Single-residue replacements in a nanobody modelled against a DUF6922 domain-containing protein

The target was a DUF6922 domain-containing protein from Sporomusaceae.

Target sequence: MAQARLPERMKRLFWDVDFASVNCHLHRDFIVERVLNMGDMEDLAWLWRTFTAAEICQVVRTSRRLTKKTARCWQAFFGLAEEEMACFGRYSTQIDGIY

Starting nanobody, numbered sequentially along the chain: QVQLQESGGGLVQPGGSLRLSCAASGRTLSNYIPSWFRQAPGKEREFVAVAAKNAGYSFYADSVQGRFTVSRDDAKNTVYLQMNSLKPEDTAVYYCAIQHPYKPSPDYVYWGQGTQVTVSS

Backbone model:
Amino acid sequence: MAQARLPERMKRLFWDVDFASVNCHLHRDFIVERVLNMGDMEDLAWLWRTFTAAEICQVVRTSRRLTKKTARCWQAFFGLAEEEMACFGRYSTQIDGIY
Amino acid sequence: QVQLQESGGGLVQPGGSLRLSCAASGRTLSNYIPSWFRQAPGKEREFVAVAAKNAGYSFYADSVQGRFTVSRDDAKNTVYLQMNSLKPEDTAVYYCAIQHPYKPSPDYVYWGQGTQVTVSS
């Protein structure tokens, strides 16, 4: 079983919850979002060691909580279209699609 | 089936340089995220570097930032790790990995067999 518990130094990123209860298996999306938004390079190294590219990319695509700067950075990294990312929002119309 | 073959490891003095190569076969690299990891004896495998799907973006562990450069040559289906200013702490088996960014199954994460890098005076 891989590491379920976060490194102690990461407690600084999870000030708003009980850090001891944060778990890599149960809270993946929450952890990934926080590290992508606020982590330093050591936190990012841990992220890439802990989760697969697909898991990280899925969070990048589906999260609505990434800052615009973070979303643009990872959009470029993964080569994602804006339409693939929840953070950029999409509008649709009933007719032909204005967009 | 994807196969990854690392090469370029060896013995080098502190301050020296090595260039690791990872040749992929069975699939093109253009749809994958290549990365390098390393494992020293008695330690957990650690992240070294990841290259973006698109050129120009890479992330590095703090311990190698500024000294190592990951790159990809999609025409040759090969990933490189240029290691400069090597230190004894860089001694490890280096593994190449490629991962599909959209397919979450473990069957889309591929690892090489590893190449030994030893930095010793």

All structures and binding effects described here were predicted by computation, and none was measured in the laboratory.

The first design changed Tyr57 to Arg in CDR2 of the nanobody, and predicted binding was greatly reduced. In the starting sequence, the tyrosine ring lay against Ala76 and Phe77 in a target helix. The arginine variant could not be placed reliably on the target, so its contacts were unknown, but a positive charge was probably a poor match for this nonpolar surface. The starting sequence remained the parent sequence.

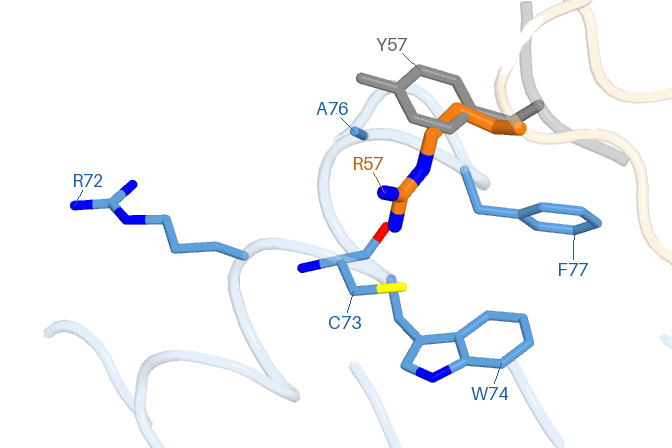
Tyr57 to Arg, laid onto the parent pose near target Cys73, Ala76 and Phe77, with the old side chain gray, the new one orange and target residues blue. The close-ups each come from a single predicted structure, whose polar contacts are dashed; the text counts only contacts that most of the models share.

Changing the same Tyr57 to Val left predicted binding essentially unchanged. Valine lost the contact with target Ala76 and only grazed Phe77. The ring therefore seemed dispensable, which suggested that arginine had suffered more from its charge or length than from the loss of tyrosine. The parent sequence kept Tyr57.

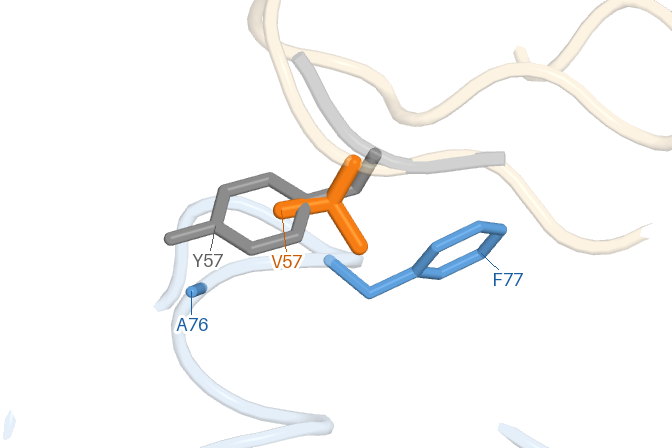
Tyr57 to Val, shown with target Ala76 and Phe77.

Replacement of Val50 with Ala, also in CDR2, sharply reduced predicted binding. The valine had rested against two aromatic target residues, Trp48 and Phe77, and no dependable binding arrangement emerged with alanine. Removing two methyl groups may have left a gap in the hydrophobic packing against these rings. Val50 was retained.

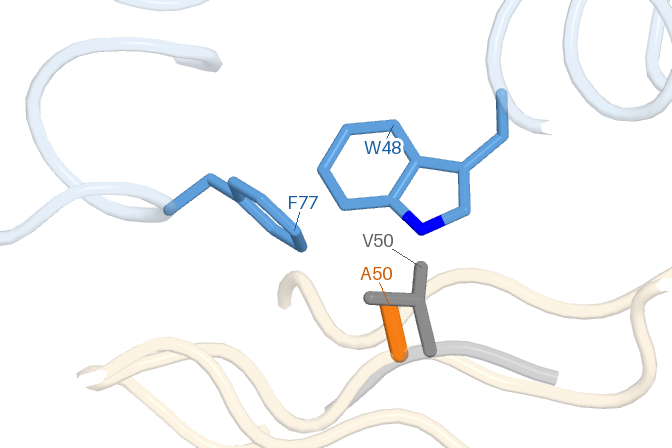
Val50 to Ala, shown with target Trp48 and Phe77.

With Phe59 changed to Thr in CDR2, predicted binding was again much reduced. The phenylalanine had covered target Met41, whose flexible, sulfur-containing side chain is a good partner for an aromatic ring. The variant's position on the target was uncertain, but the shorter, more polar threonine was unlikely to provide the same cover. The replacement was discarded.

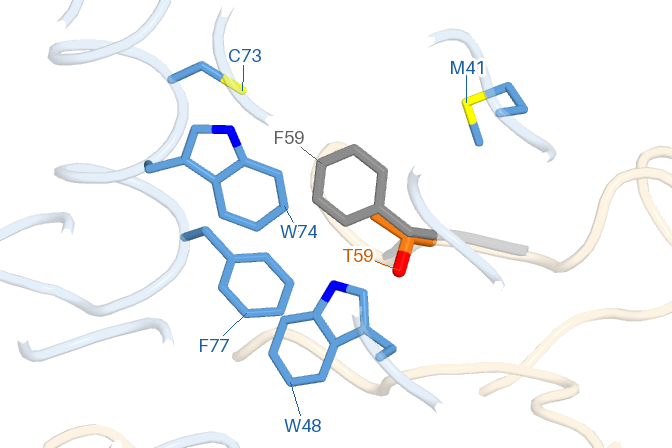
Phe59 to Thr, overlaid on the parent pose near target Met41, Trp48 and Phe77.

In CDR3, changing Gln99 to Phe greatly reduced predicted binding. Glutamine had lain against target Thr52 and Ala53 and formed a hydrogen bond with the Ala53 backbone, where a loop leads into a helix. The variant yielded no trustworthy complex. A phenylalanine side chain cannot make that bond, and its rigid ring may also have crowded the site. Gln99 stayed in the parent sequence.

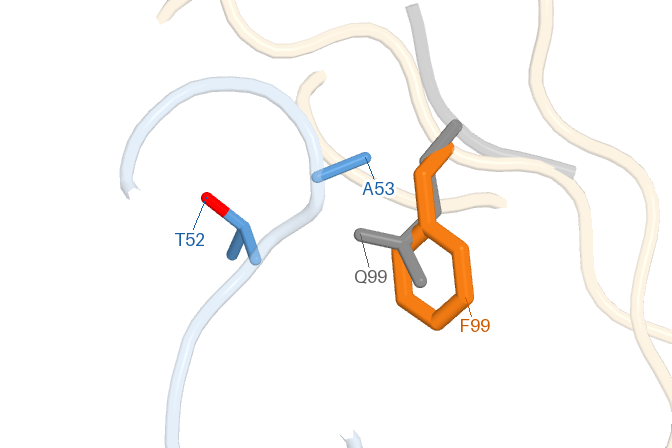
Gln99 to Phe, laid onto the parent pose beside target Thr52 and Ala53.

The next design changed Lys53 to Trp in CDR2, with a large reduction in predicted binding. Lys53 had formed a backbone-to-backbone hydrogen bond with target Phe77 and leaned against Phe78. Tryptophan has the same backbone groups, yet the variant found no convincing placement. Its side chain may have suited the site less well than the slender, charged lysine, which was kept.

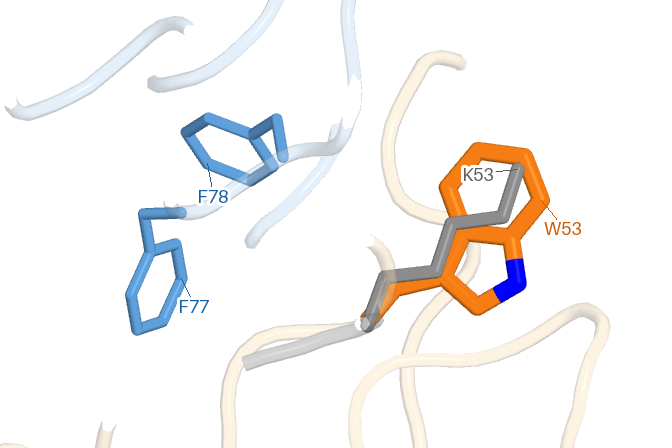
Lys53 to Trp, overlaid on the parent pose with target Phe77 and Phe78.

Predicted binding was also strongly reduced when Ile33 in CDR1 was changed to His. The isoleucine had nestled among target Trp48, Ala53 and Phe78, an almost entirely nonpolar setting. No reliable complex was obtained with histidine, whose flat, polar ring would probably have fitted poorly and lacked hydrogen-bonding partners. The parent sequence was not altered.

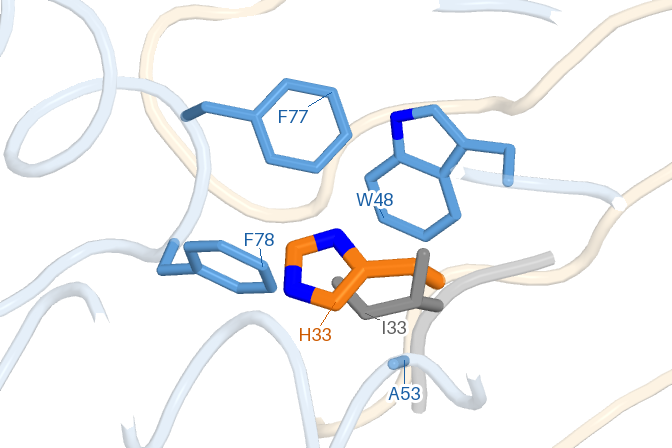
Ile33 to His, laid onto the parent pose among target Trp48, Ala53, Phe77 and Phe78.

Changing Pro101 to Asn in CDR3 improved predicted binding. Proline had made only glancing contacts with target Ala53, Ala54, Cys57 and Phe78, whereas asparagine settled against Phe78. One firm contact appeared to be worth more than several marginal ones, and removing the proline ring may also have freed the loop to adjust. This design became the parent sequence.

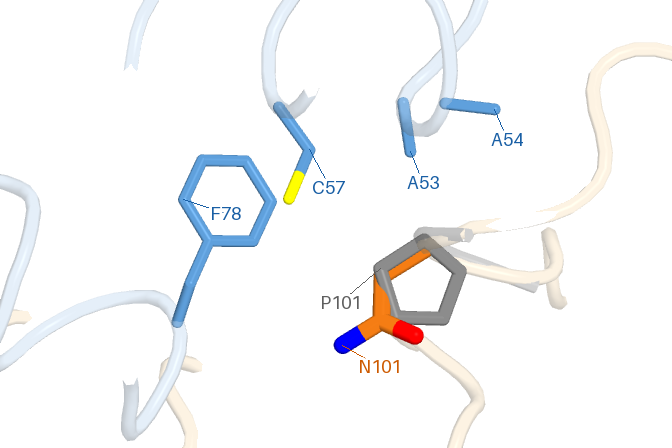
Pro101 to Asn, shown with target Ala53, Ala54, Cys57 and Phe78.

Replacement of the neighboring His100 with Met greatly reduced predicted binding. Histidine had only brushed target Ala53 and Ala54, and methionine made no persistent contact. Two residues along, however, the nanobody's Tyr102 lost both its packing against target Arg61 and its hydrogen bond to Glu84. His100 may therefore have helped to hold CDR3 in shape despite touching little itself, and it was retained.

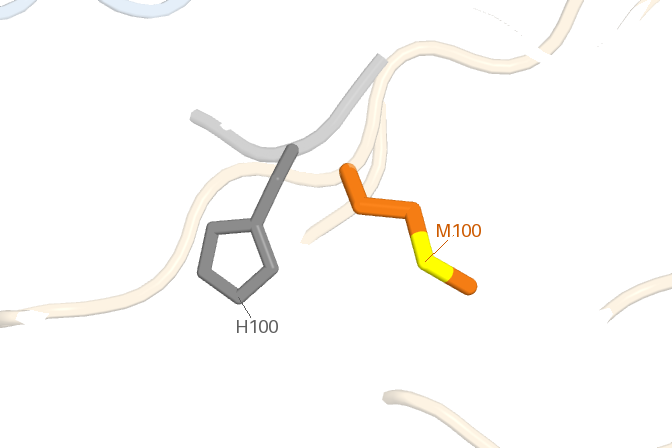
His100 to Met, with no target residue near enough to be drawn.

When Tyr102 in CDR3 was changed to Phe, predicted binding was reduced. Tyrosine had lain against target Arg61 and hydrogen-bonded to Glu84. Phenylalanine, which lacks only the hydroxyl group, lost that bond and made just faint contact with Ala54 and Arg61. The hydroxyl thus seemed both to engage the carboxylate and to keep the ring seated. The replacement was not adopted.

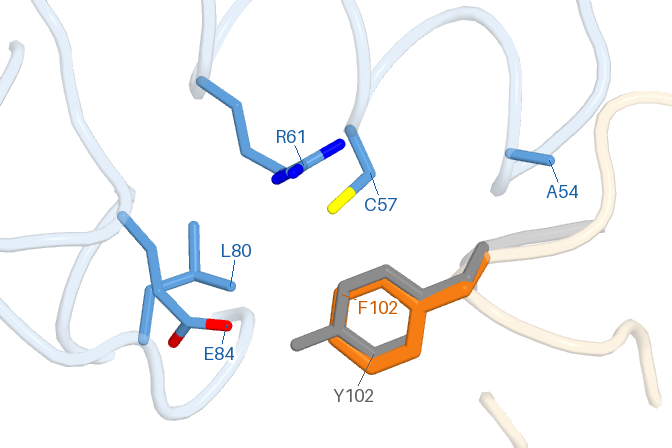
Tyr102 to Phe, shown with target Ala54, Arg61 and Glu84.

A design changing Lys53 to Leu in CDR2 showed markedly reduced predicted binding. In this parent sequence, the lysine bonded through its backbone to target Phe77 and lay along Phe78 and Gly79, at the end of a helix. The leucine variant could not be positioned with confidence. Together with the tryptophan result, this suggested that hydrophobic bulk could not stand in for lysine's flexible chain and charged tip. Lys53 was kept.

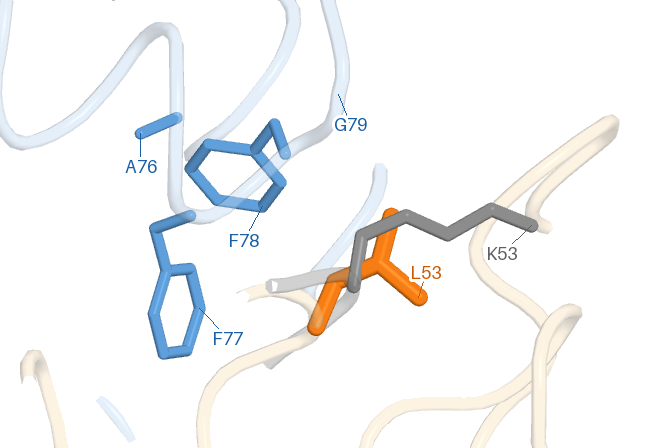
Lys53 to Leu, shown with target Phe77, Phe78 and Gly79.

Changing Lys103 to Pro in CDR3 led to a large reduction in predicted binding. The lysine had scarcely reached target Ala54, so lost contact did not explain the result, and the variant gave no reliable complex to inspect. Proline restricts the backbone and removes an amide hydrogen, which may have distorted the loop next to the nanobody's Tyr102. The parent sequence stood.

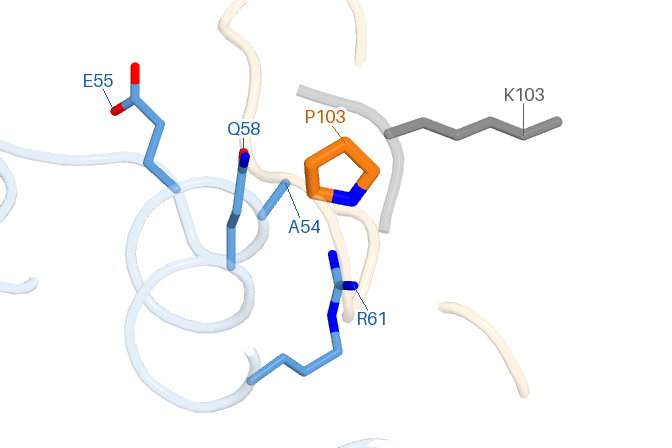
Lys103 to Pro, overlaid on the parent pose near target Ala54, Glu55, Gln58 and Arg61.

Replacement of Tyr102 with Gly reduced predicted binding. The glycine backbone formed a hydrogen bond with target Arg61, but the ring's packing on that residue and the bond to Glu84 were gone. The nanobody's Pro104 also came away from target Ala54. The new bond apparently did not make up for these losses, and Tyr102 was retained.

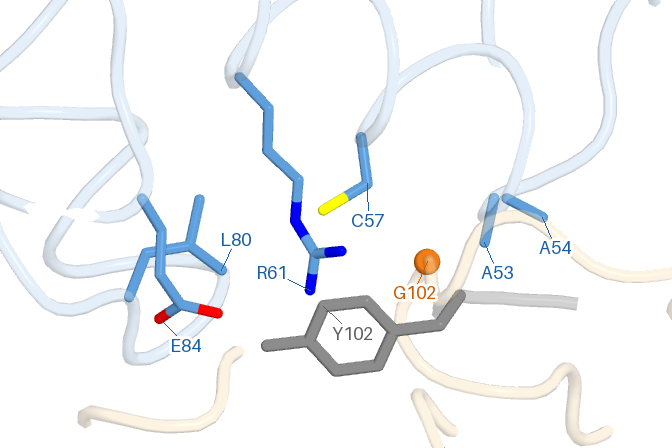
Tyr102 to Gly, shown with target Ala54, Arg61 and Glu84.

Predicted binding was improved by changing Ser35 to Ile in CDR1. Serine had made no lasting contact with the target, whereas isoleucine reached Trp48, the ring already contacted by the nanobody's Ile33, Phe47 and Val50. The branched side chain probably filled spare room in this hydrophobic cluster, outweighing a loss of packing between the nanobody's Gln99 and target Ala53. The design, carrying Ile35 and Asn101, became the parent sequence.

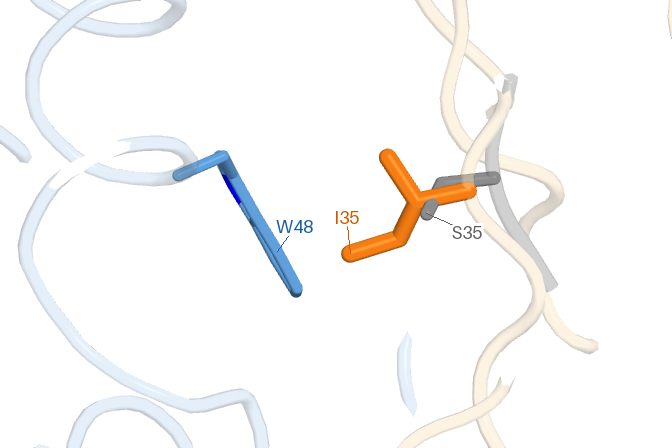
Ser35 to Ile, shown with target Trp48.

Changing the new Ile35 to Trp greatly reduced predicted binding. In place of the isoleucine's contact with target Trp48, there was no well-defined complex. The space that accepted isoleucine was probably too small for an indole ring, suggesting an upper limit on size at this position. Ile35 was carried forward.

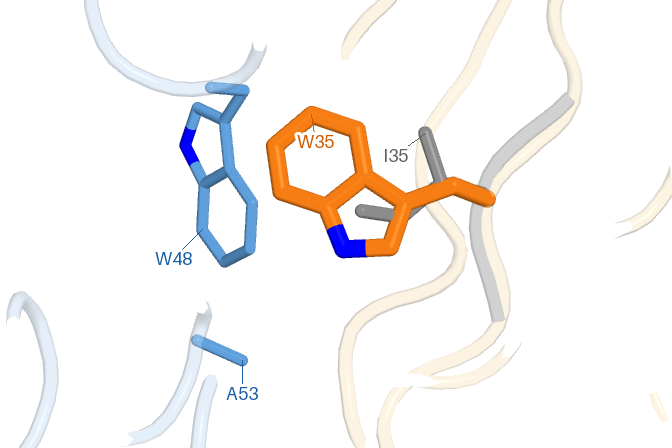
Ile35 to Trp, laid onto the parent pose beside target Trp48 and Ala53.

With Asn54 in CDR2 changed to Trp, predicted binding was substantially reduced. Asparagine had rested on target Ala76 and hydrogen-bonded to its backbone, an interaction well suited to a small amide near the end of a helix. The variant's placement was unreliable, but tryptophan was probably too bulky to reproduce that geometry. Asn54 remained.

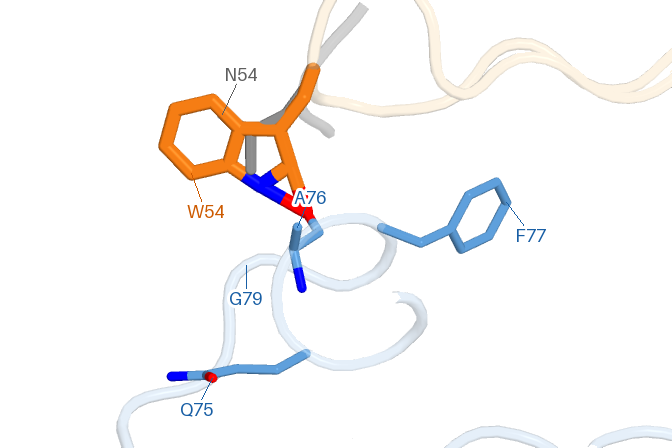
Asn54 to Trp, shown with target Gln75, Ala76, Phe77 and Gly79.

Lys53 was changed to Leu again, now in the parent sequence containing Ile35, and predicted binding was greatly reduced. The nanobody shifted on the target, and leucine kept none of the lysine's contacts with Phe77, Phe78 and Gly79. Nanobody Asn54 also lost its packing on target Ala76, His100 its backbone bond with Ala54, and Tyr102 its packing on Arg61. Losses across two loops suggested that Lys53 helped to set the overall orientation, and the replacement was discarded.

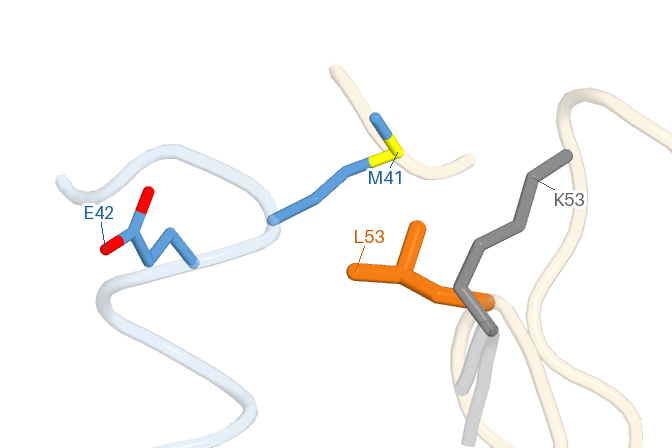
Lys53 to Leu, with the parent nanobody laid onto the new pose and target Met41 and Glu42 drawn.

Replacement of Asn101 with Arg in CDR3 improved predicted binding. Arginine preserved the packing against target Phe78 and added hydrogen bonds to the backbone of Phe78 and Gly79. Carbonyl groups at the end of a helix often lack partners, and a long side chain with a positively charged tip can reach and cap them, which plausibly explained the gain. This design became the parent sequence.

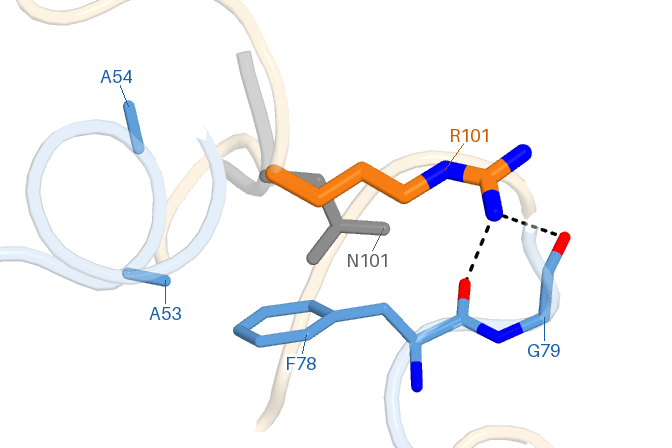
Asn101 to Arg, shown with target Ala53, Ala54, Phe78 and Gly79.

Changing Ile33 to Val in CDR1 left predicted binding about the same. Valine touched the same four target residues as isoleucine did in this parent sequence: Trp48, Ala53, Phe77 and Phe78. Read alongside the histidine result, this suggested that a branched, nonpolar side chain mattered more than one extra carbon. The parent sequence kept Ile33.

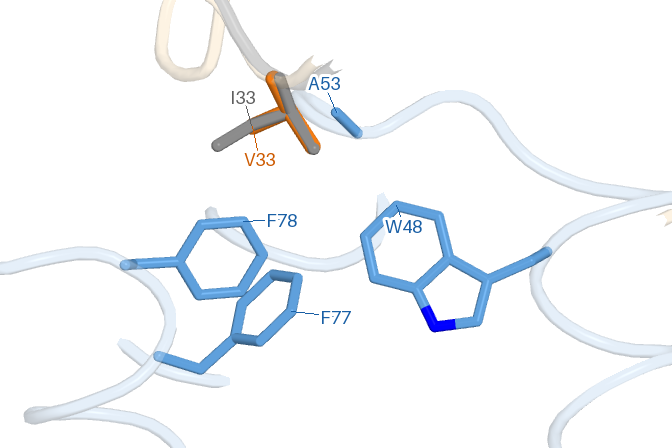
Ile33 to Val, shown with target Trp48, Ala53, Phe77 and Phe78.

The best design overall differed from the start by Ser35 to Ile and Pro101 to Arg, the latter reached by way of Asn. Its predicted binding was greatly improved over that of the starting nanobody, and its interface was modelled with confidence.

Final sequence: QVQLQESGGGLVQPGGSLRLSCAASGRTLSNYIPIWFRQAPGKEREFVAVAAKNAGYSFYADSVQGRFTVSRDDAKNTVYLQMNSLKPEDTAVYYCAIQHRYKPSPDYVYWGQGTQVTVSS

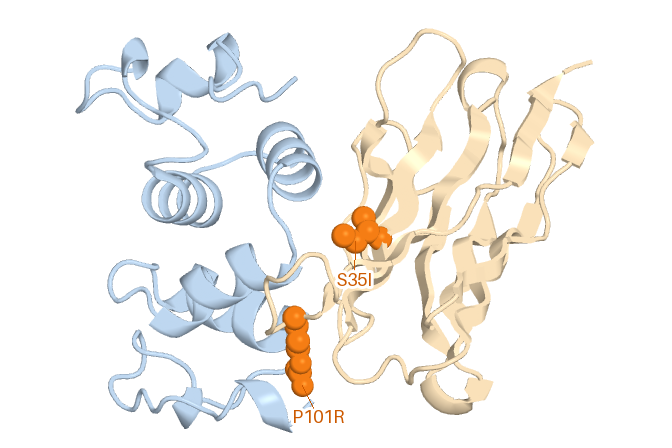
The final complex, with the target pale blue, the nanobody pale orange and the side chains that differ from the start shown as orange spheres.

Taken together, the predictions favored close hydrophobic packing around target Trp48, Phe77 and Phe78. The nanobody supplied this best with branched aliphatic side chains: Ile or Val at position 33, Ile at 35 and Val at 50. Phe59 extended the contact to target Met41 and Leu44, while position 57 accepted either Tyr or Val. Framework Phe37 lay against target Arg49, and Phe47 against Ala45 and Trp48, although neither was varied.

Around this core, the predictions favored residues that hydrogen-bonded to the target's backbone: nanobody Asn54 to Ala76, Gln99 to Ala53, and Arg101 to Phe78 and Gly79. Lys53 and His100 bonded through their own backbones to target Phe77 and Ala54, yet their side chains also appeared to matter. At nanobody position 102, tyrosine was preferred, with its ring against target Arg61 and Leu80 and its hydroxyl bonded to Glu84.

The predictions disfavored polar or charged replacements on the nonpolar surface (His33, Arg57 and Thr59), as well as too little bulk at nanobody position 50 or too much at 35. They also weighed against hydrophobic replacements for Lys53, Asn54, Gln99 and His100, removal of the Tyr102 hydroxyl, and proline at 103. The modelled gains came at positions that had made little or no contact, where a side chain of suitable size and chemistry could reach an aromatic ring or the target's backbone.